# Editing a minibinder against bacterial chorismate mutase

Target, chorismate mutase: MADDKIEELRREIDEINDILLSLIADRQEISVAIGAIKVSRGLELYSEEREAELLEKFREDALERDLDPEYVEELMRVVLEHSRAAQRRIVGGGS

Starting 63-residue minibinder: MSRRHRRARRLARRLRRYAREIRRNGEISREELRFIARGFASQLRSEEERRVYEEAARRILAE

A model of the two together, with the target as the first chain:
């Protein structure tokens, strides 16, 4: 069997993907917990200002890591959208 | 097989972690913990996963 460097690197990517997915799952669960606390306190789940602040910080953090800030912002918009959807399910109750 | 209950187990573990934090420092109130427990249940679409989760959550909330 040939020792393939590409296959070795793909296995490294697989390890990174496992970590990424675990962090995404953790983030989603924490977001739901935050949403639940907000509901219990009568607070609104969505704040345009809060999300704008988060996206700006993500752009800044991207630059610190030599990542394209537009790429990171695009990724995080998807993450935030799904966090909002998960939090809305708390109030929607399956209706 | 084990994947059928994976989300339920992850959510239950996180709920238990938060329940322990109440005991240690009180940063989450008992009422807030109940809201979190219901919020986690809302994330499960499978009736079987929800039943498994809710059974664990009942035990955690009773502690």
């Amino acid at each position: 069997m040939a020792d393939d460097k590409i296959e070795e690197l793909r296995r490294e990517i697989d390890e990174i993907n496992d970590i990424l997915l675990s962090l995404i799952a953790d983030r989603q669960e924490i977001s739901v917990a935050i949403g639940a606390i907000k509901v219990s306190r009568g607070l609104e789940l969505y704040s345009e200002e809060r999300e704008a602040e988060l996206l700006e910080k993500f752009r800044e953090d991207a630059l610190e890591r030599d990542l394209d800030p537009e790429y990171v912002e695009e990724l995080m918009r998807v993450v935030l959208e799904h966090s909002r959807a998960a939090q809305r399910r708390i109030v929607g109750g399956g209706s | 097989m084990s994947r059928r209950h994976r989300r339920a187990r992850r959510l239950a573990r996180r709920l238990r972690r938060y329940a322990r934090e109440i005991r240690r420092n009180g940063e989450i109130s008992r009422e807030e913990l109940r809201f979190i427990a219901r919020g986690f249940a809302s994330q499960l679409r499978s009736e079987e996963e929800r039943r498994v989760y809710e059974e664990a959550a009942r035990r955690i909330l009773a502690e």

The site was a helical surface with a nonpolar center formed by target V32, A33, A36, I37 and V39. Acidic D26 and E29 lay at one end, S40 and R41 at the other, and A86, R89 and I90 alongside.

From binder helix 1, R10 and R14 formed salt bridges with the acidic end, L11 rested against target E29, and Y18 met target A33. Binder helix 2 laid F35, I36 and F40 across the center, paired E32 with target R41, and extended Q43 toward target V32, A86 and R89.

All structures and binding changes here came from a model's predictions of each variant's interface, not from measurement. Every edit was made to the binder, starting from the best version so far, called the working design.

## The acidic end and the nonpolar center

In round 1, R14N with F35Q greatly reduced predicted binding. Neutral N14 hydrogen-bonded to target E29 but gave up the salt bridges to D26 and E29. On helix 2, Q35 still met target A36 but no longer covered V39 or S40. Lost charge pairing and lost aromatic packing may both have contributed.

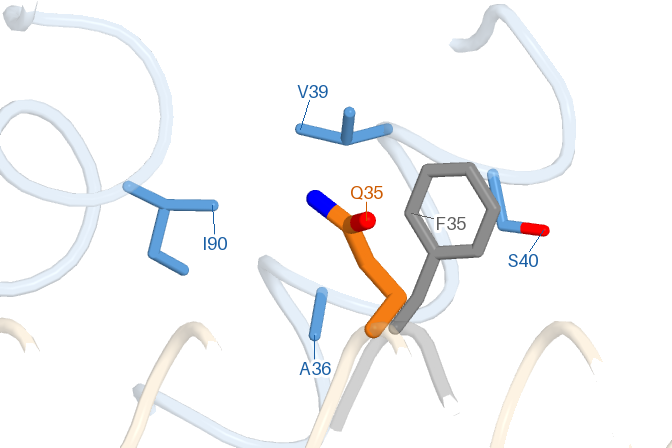
F35Q is shown with the old side chain gray, the new one orange, and target A36, V39, S40 and I90 blue. Dashes in these pictures mark polar contacts in a single prediction; a bond that most other predictions lack is treated as absent in the text.

Round 2, R14K with F35W, underperformed in silico. Lysine preserved the salt bridges, and the larger tryptophan kept the old ring's contacts while reaching target I90. Binder F40 shifted from target A33 to E29, as in round 1, so the wider reach may have come with a poorer fit.

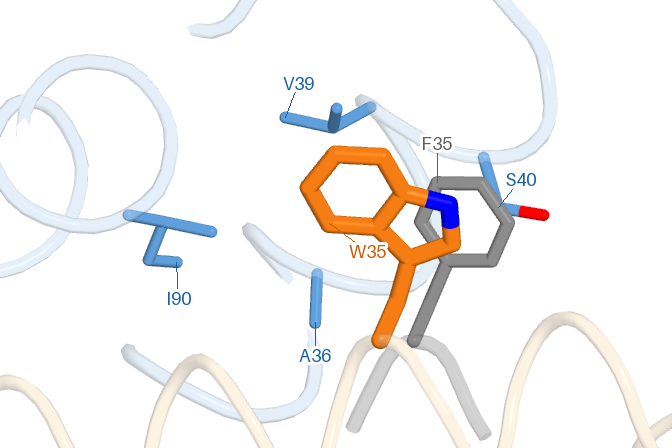
F35W is shown beside target A36, V39, S40 and I90.

Round 3 combined R14K with F40N and was predicted to destabilize the complex severely. The binder could not be placed reliably. Since K14 had kept its salt bridges in round 2, the likelier cause was replacing the ring over target V32 and A33 with a small polar amide.

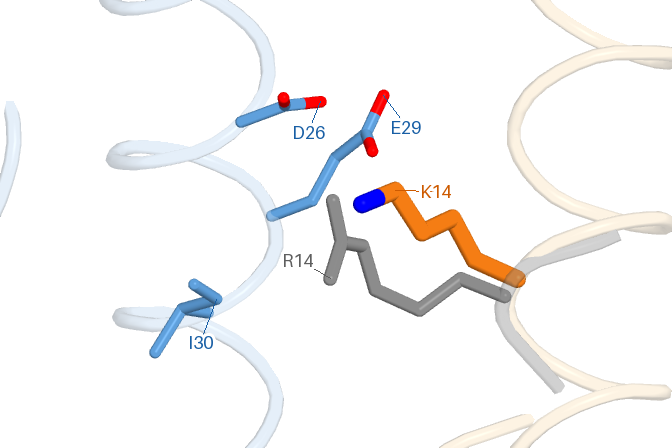
R14K is shown near target D26, E29 and I30.

With R14H and S42K in round 4, the modelled interface deteriorated sharply. On helix 2, K42 lay against target R89 and I90, which serine had only grazed. However, H14 traded the salt bridges for a hydrogen bond to target E29, and binder F40 left target A33. Mostly uncharged histidine probably suited the acidic patch poorly.

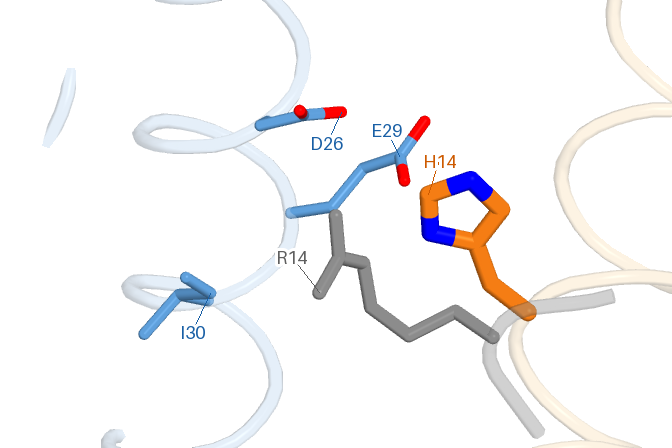
R14H is shown with target D26, E29 and I30.

## Helix 2 and its neighbors on helix 1

Round 5 introduced L11I, I36L, G39N and F40L, and predicted binding was greatly reduced. No dependable pose emerged. The edits reshaped side chains facing target E29 and the nonpolar center, and added bulk where glycine had skimmed target V32 and I90. Similar hydrophobicity may not have been enough to preserve the fit.

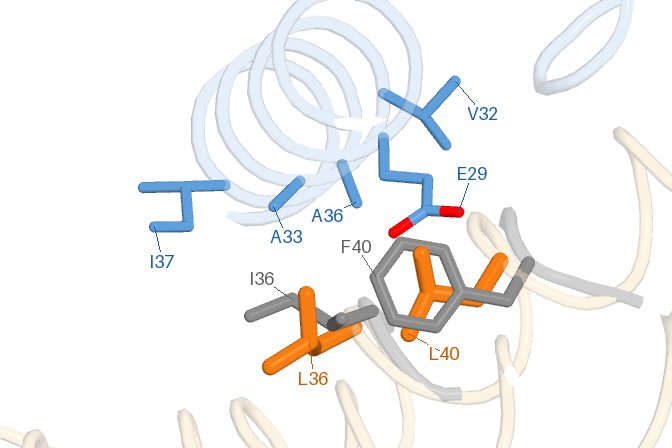
I36L and F40L are overlaid on the earlier pose, with target E29, V32, A33, A36 and I37.

E32R and Q43N, in round 6, underperformed badly in silico. The new contacts were uncertain, but R32 would bring a positive charge toward its former partner, target R41. The shorter N43 might also miss glutamine's hydrogen bonds to target R89 and the A86 backbone.

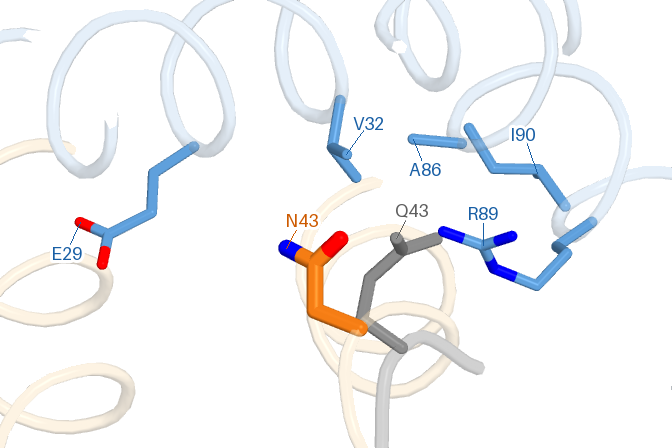
Q43N is overlaid on the earlier pose, near target V32, A86 and R89.

Round 7 made R10N, E32M, S42F and Q43I, and the modelled interface deteriorated severely. The pose was unresolved. Charges that had paired with target D26, E29 and R41 were gone, as was the hydrogen-bonding amide of binder Q43, while position 42 gained a bulky ring. No single cause could be separated out.

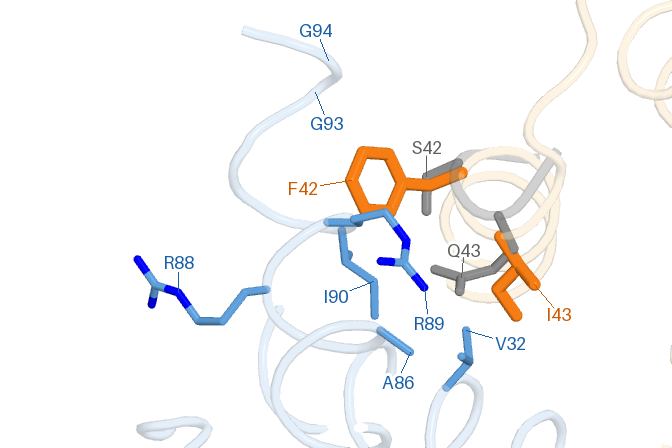
Q43I and S42F are laid onto the earlier pose, near target V32, A86, R89 and I90.

Predicted binding fell steeply with R14F and Q43R in round 8. The model settled on no clear arrangement. Phenylalanine could not replace arginine's salt bridges at the acidic end, and R43 may have been repelled by target R89.

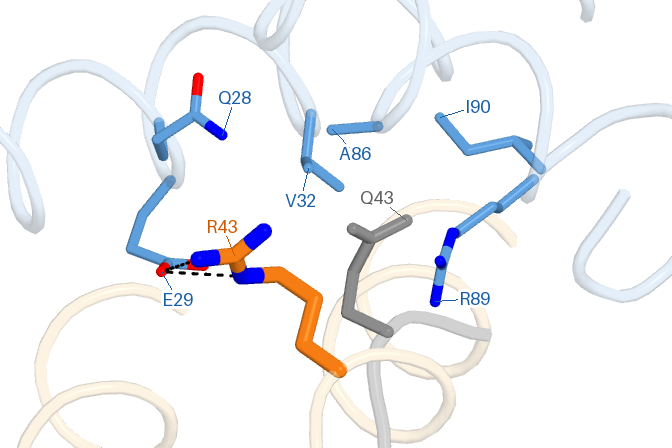
Q43R is shown among target E29, V32, A86 and R89.

Round 9, L11I with I36M, was predicted to destabilize the complex strongly. Both side chains stayed nonpolar, yet the binder's placement became uncertain. This suggested that shape mattered, either against target E29 or where binder I36 had nestled among target A33, A36 and I37.

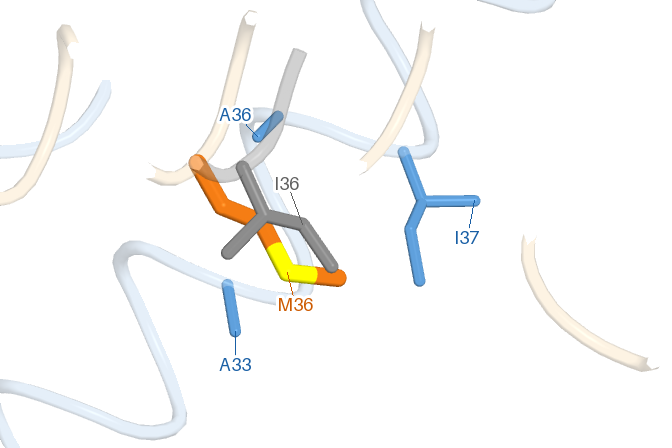
I36M is shown with target A33, A36 and I37.

In round 10, E32K and G39K greatly reduced predicted binding. Without a trustworthy pose, the reasons could only be inferred: K32 reversed the charge facing target R41, and K39 put a long side chain where glycine had approached target V32 and I90.

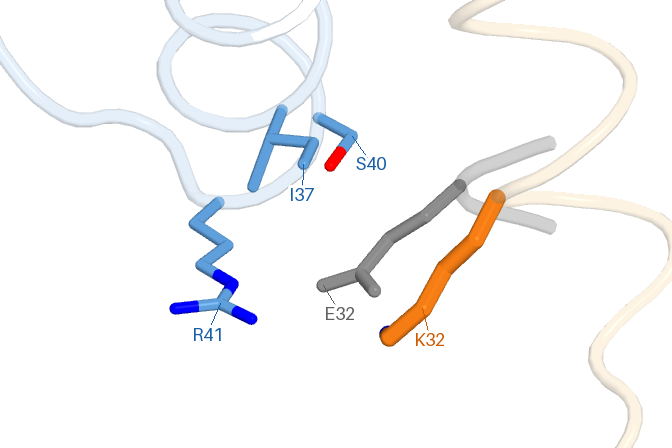
E32K is overlaid on the earlier pose, beside target I37, S40 and R41.

Round 11 paired I36L with Q43A and underperformed by a wide margin in silico. New contacts could not be assigned. Leucine moved the branch point of a central side chain, while alanine removed the amide that had bonded to target A86 and R89. Either could have been costly.

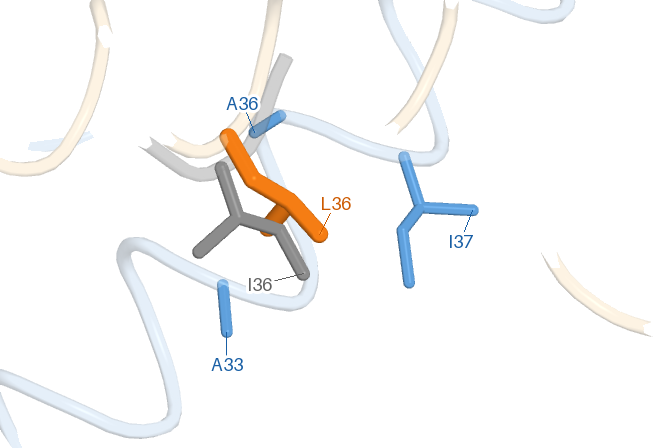
I36L is shown beside target A33, A36 and I37.

Round 12 brought M1S, R16Q, F35Y and F40Y, leaving predicted binding essentially unchanged. Binder positions 1 and 16 made no lasting target contact before or after. Y35 kept target A36, V39 and S40 covered. Y40 retained target V32, lost A33, and met E29, hydrogen-bonding to its backbone. Keeping the six-membered rings apparently preserved the fit, but the edits were not carried forward.

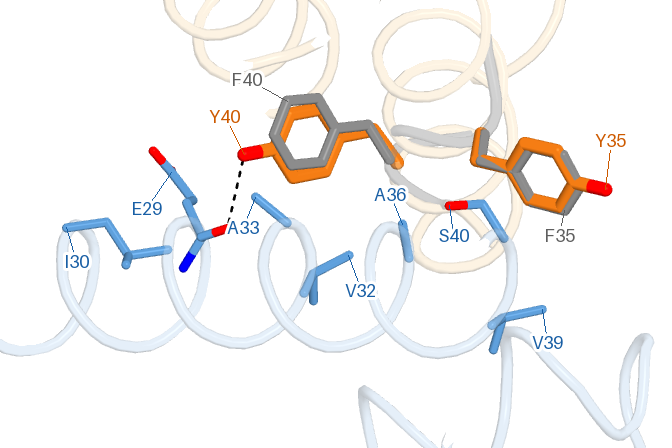
F35Y and F40Y are shown with target E29, V32, A33, A36, V39 and S40.

The modelled interface deteriorated sharply in round 13, with L11I, R14Y, F35M and F40I. No reliable geometry was found. Losing a positive charge at the acidic end together with the flat rings of binder F35 and F40 was a plausible cause.

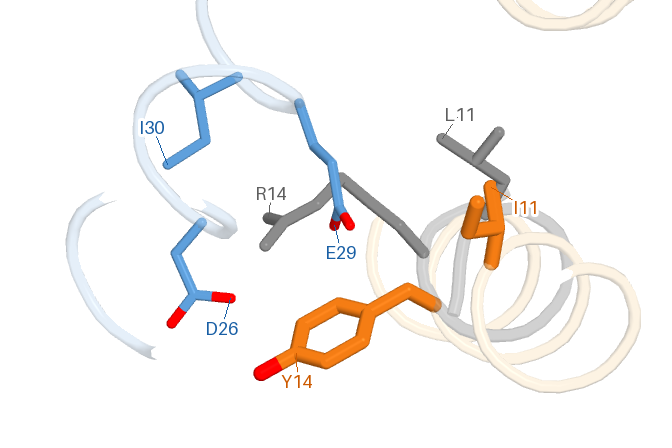
R14Y and L11I are laid onto the earlier pose, near target D26, E29 and I30.

Round 14 combined R14M, E32K, F40Y and Q43R, and predicted binding was heavily reduced. The pose was indeterminate. Because Y40 had been tolerated in round 12, suspicion fell on the loss of binder R14 and the new positive charges near target R41 and R89.

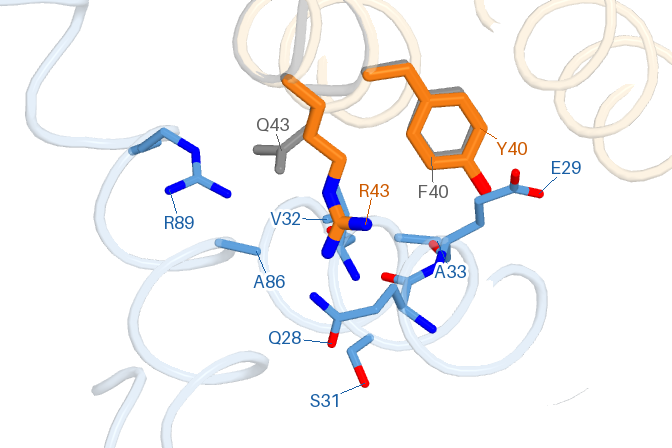
Q43R and F40Y are overlaid on the earlier pose, with target E29, V32, A33, A86 and R89.

## The rim around target S40 and R89

In round 15, E31R with R45D outperformed the working design, still the starting sequence, in silico. Neither position had held a steady target contact. Now R31 on helix 2 hydrogen-bonded to the target S40 backbone, and loop residue D45 formed a salt bridge with target R89, plausibly turning repulsion into attraction. Target R89 also settled against binder S42, bonding to its backbone instead of to binder Q43. Both edits entered the working design, their separate contributions unknown.

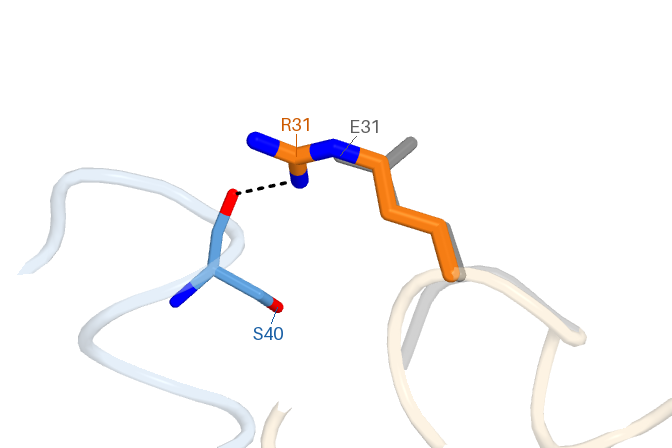
E31R is shown beside target S40.

Round 16 added R24T, E32D, F35Y and S42T, and predicted binding improved. The shorter D32 kept its contact with target I37 and its salt bridge to R41, and gained a hydrogen bond to S40. Y35 covered the same residues as phenylalanine. T42 lost the backbone hydrogen bond to target R89 but stayed against it and reached G93. Binder position 24 remained off the interface, while binder E27 gained a backbone hydrogen bond to target R41. The added polar contacts may have helped, and all four edits were carried forward.

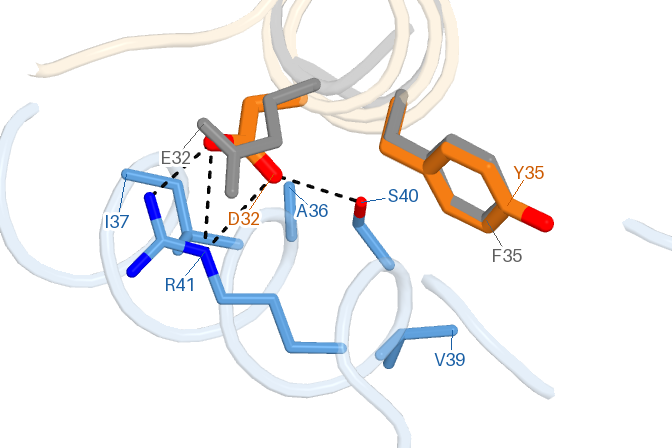
F35Y and E32D are shown with target A36, I37, V39, S40 and R41.

## The surface around target A33

Round 17, with Y18V, I36M, G39Y and F40E, was predicted to destabilize the complex severely. The binder had no well-defined placement. Rings that had covered target A33 were removed, a charge was directed at nonpolar surface, and tyrosine may have crowded the space left by glycine. The working design stayed as it was.

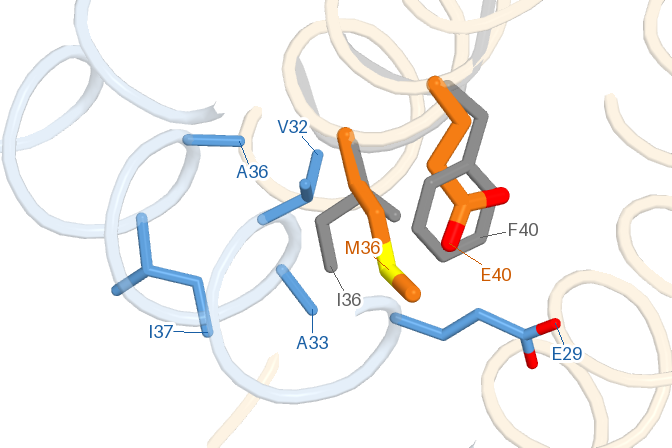
I36M and F40E are laid onto the earlier pose, with target E29, V32, A33, A36 and I37.

## The whole interface

The best design came from round 16 and outperformed the start in silico, with a confidently modelled interface. It carried R24T, E31R, E32D, F35Y, S42T and R45D.

Final sequence: MSRRHRRARRLARRLRRYAREIRTNGEISRRDLRYIARGFATQLDSEEERRVYEEAARRILAE

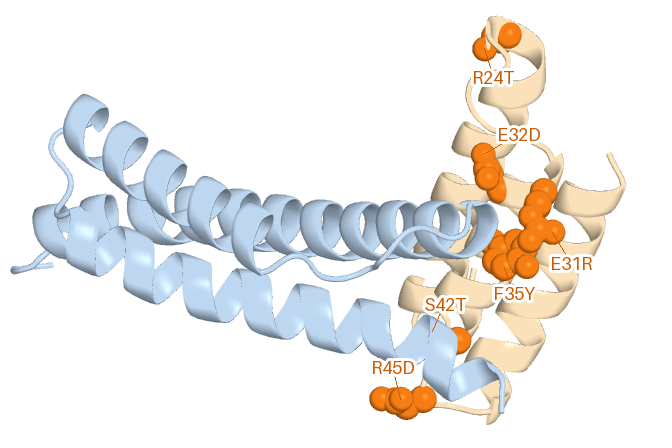
The final complex is shown with the target pale blue, the binder pale orange, and side chains that differ from the start as orange spheres.

The predictions favored a closely fitted nonpolar center bordered by complementary charges. On the binder, that meant arginines at 10 and 14 facing target D26 and E29, an acid at 32 facing target R41, and aspartate at 45 facing target R89. The center favored phenylalanine or tyrosine at binder positions 35 and 40, with L11, Y18, I36 and G39 retained and Q43 bonding to the target A86 backbone. Binder R31 and T42 extended the rim.

The predictions disfavored variants that neutralized binder R14, put positive charge at 32 or 43, shortened Q43, enlarged G39, reshaped I36, or removed the rings at 35 and 40. Because edits always came in groups, these individual preferences remained inferences. The predicted gains came from keeping the central packing and adding polar contacts around its edge.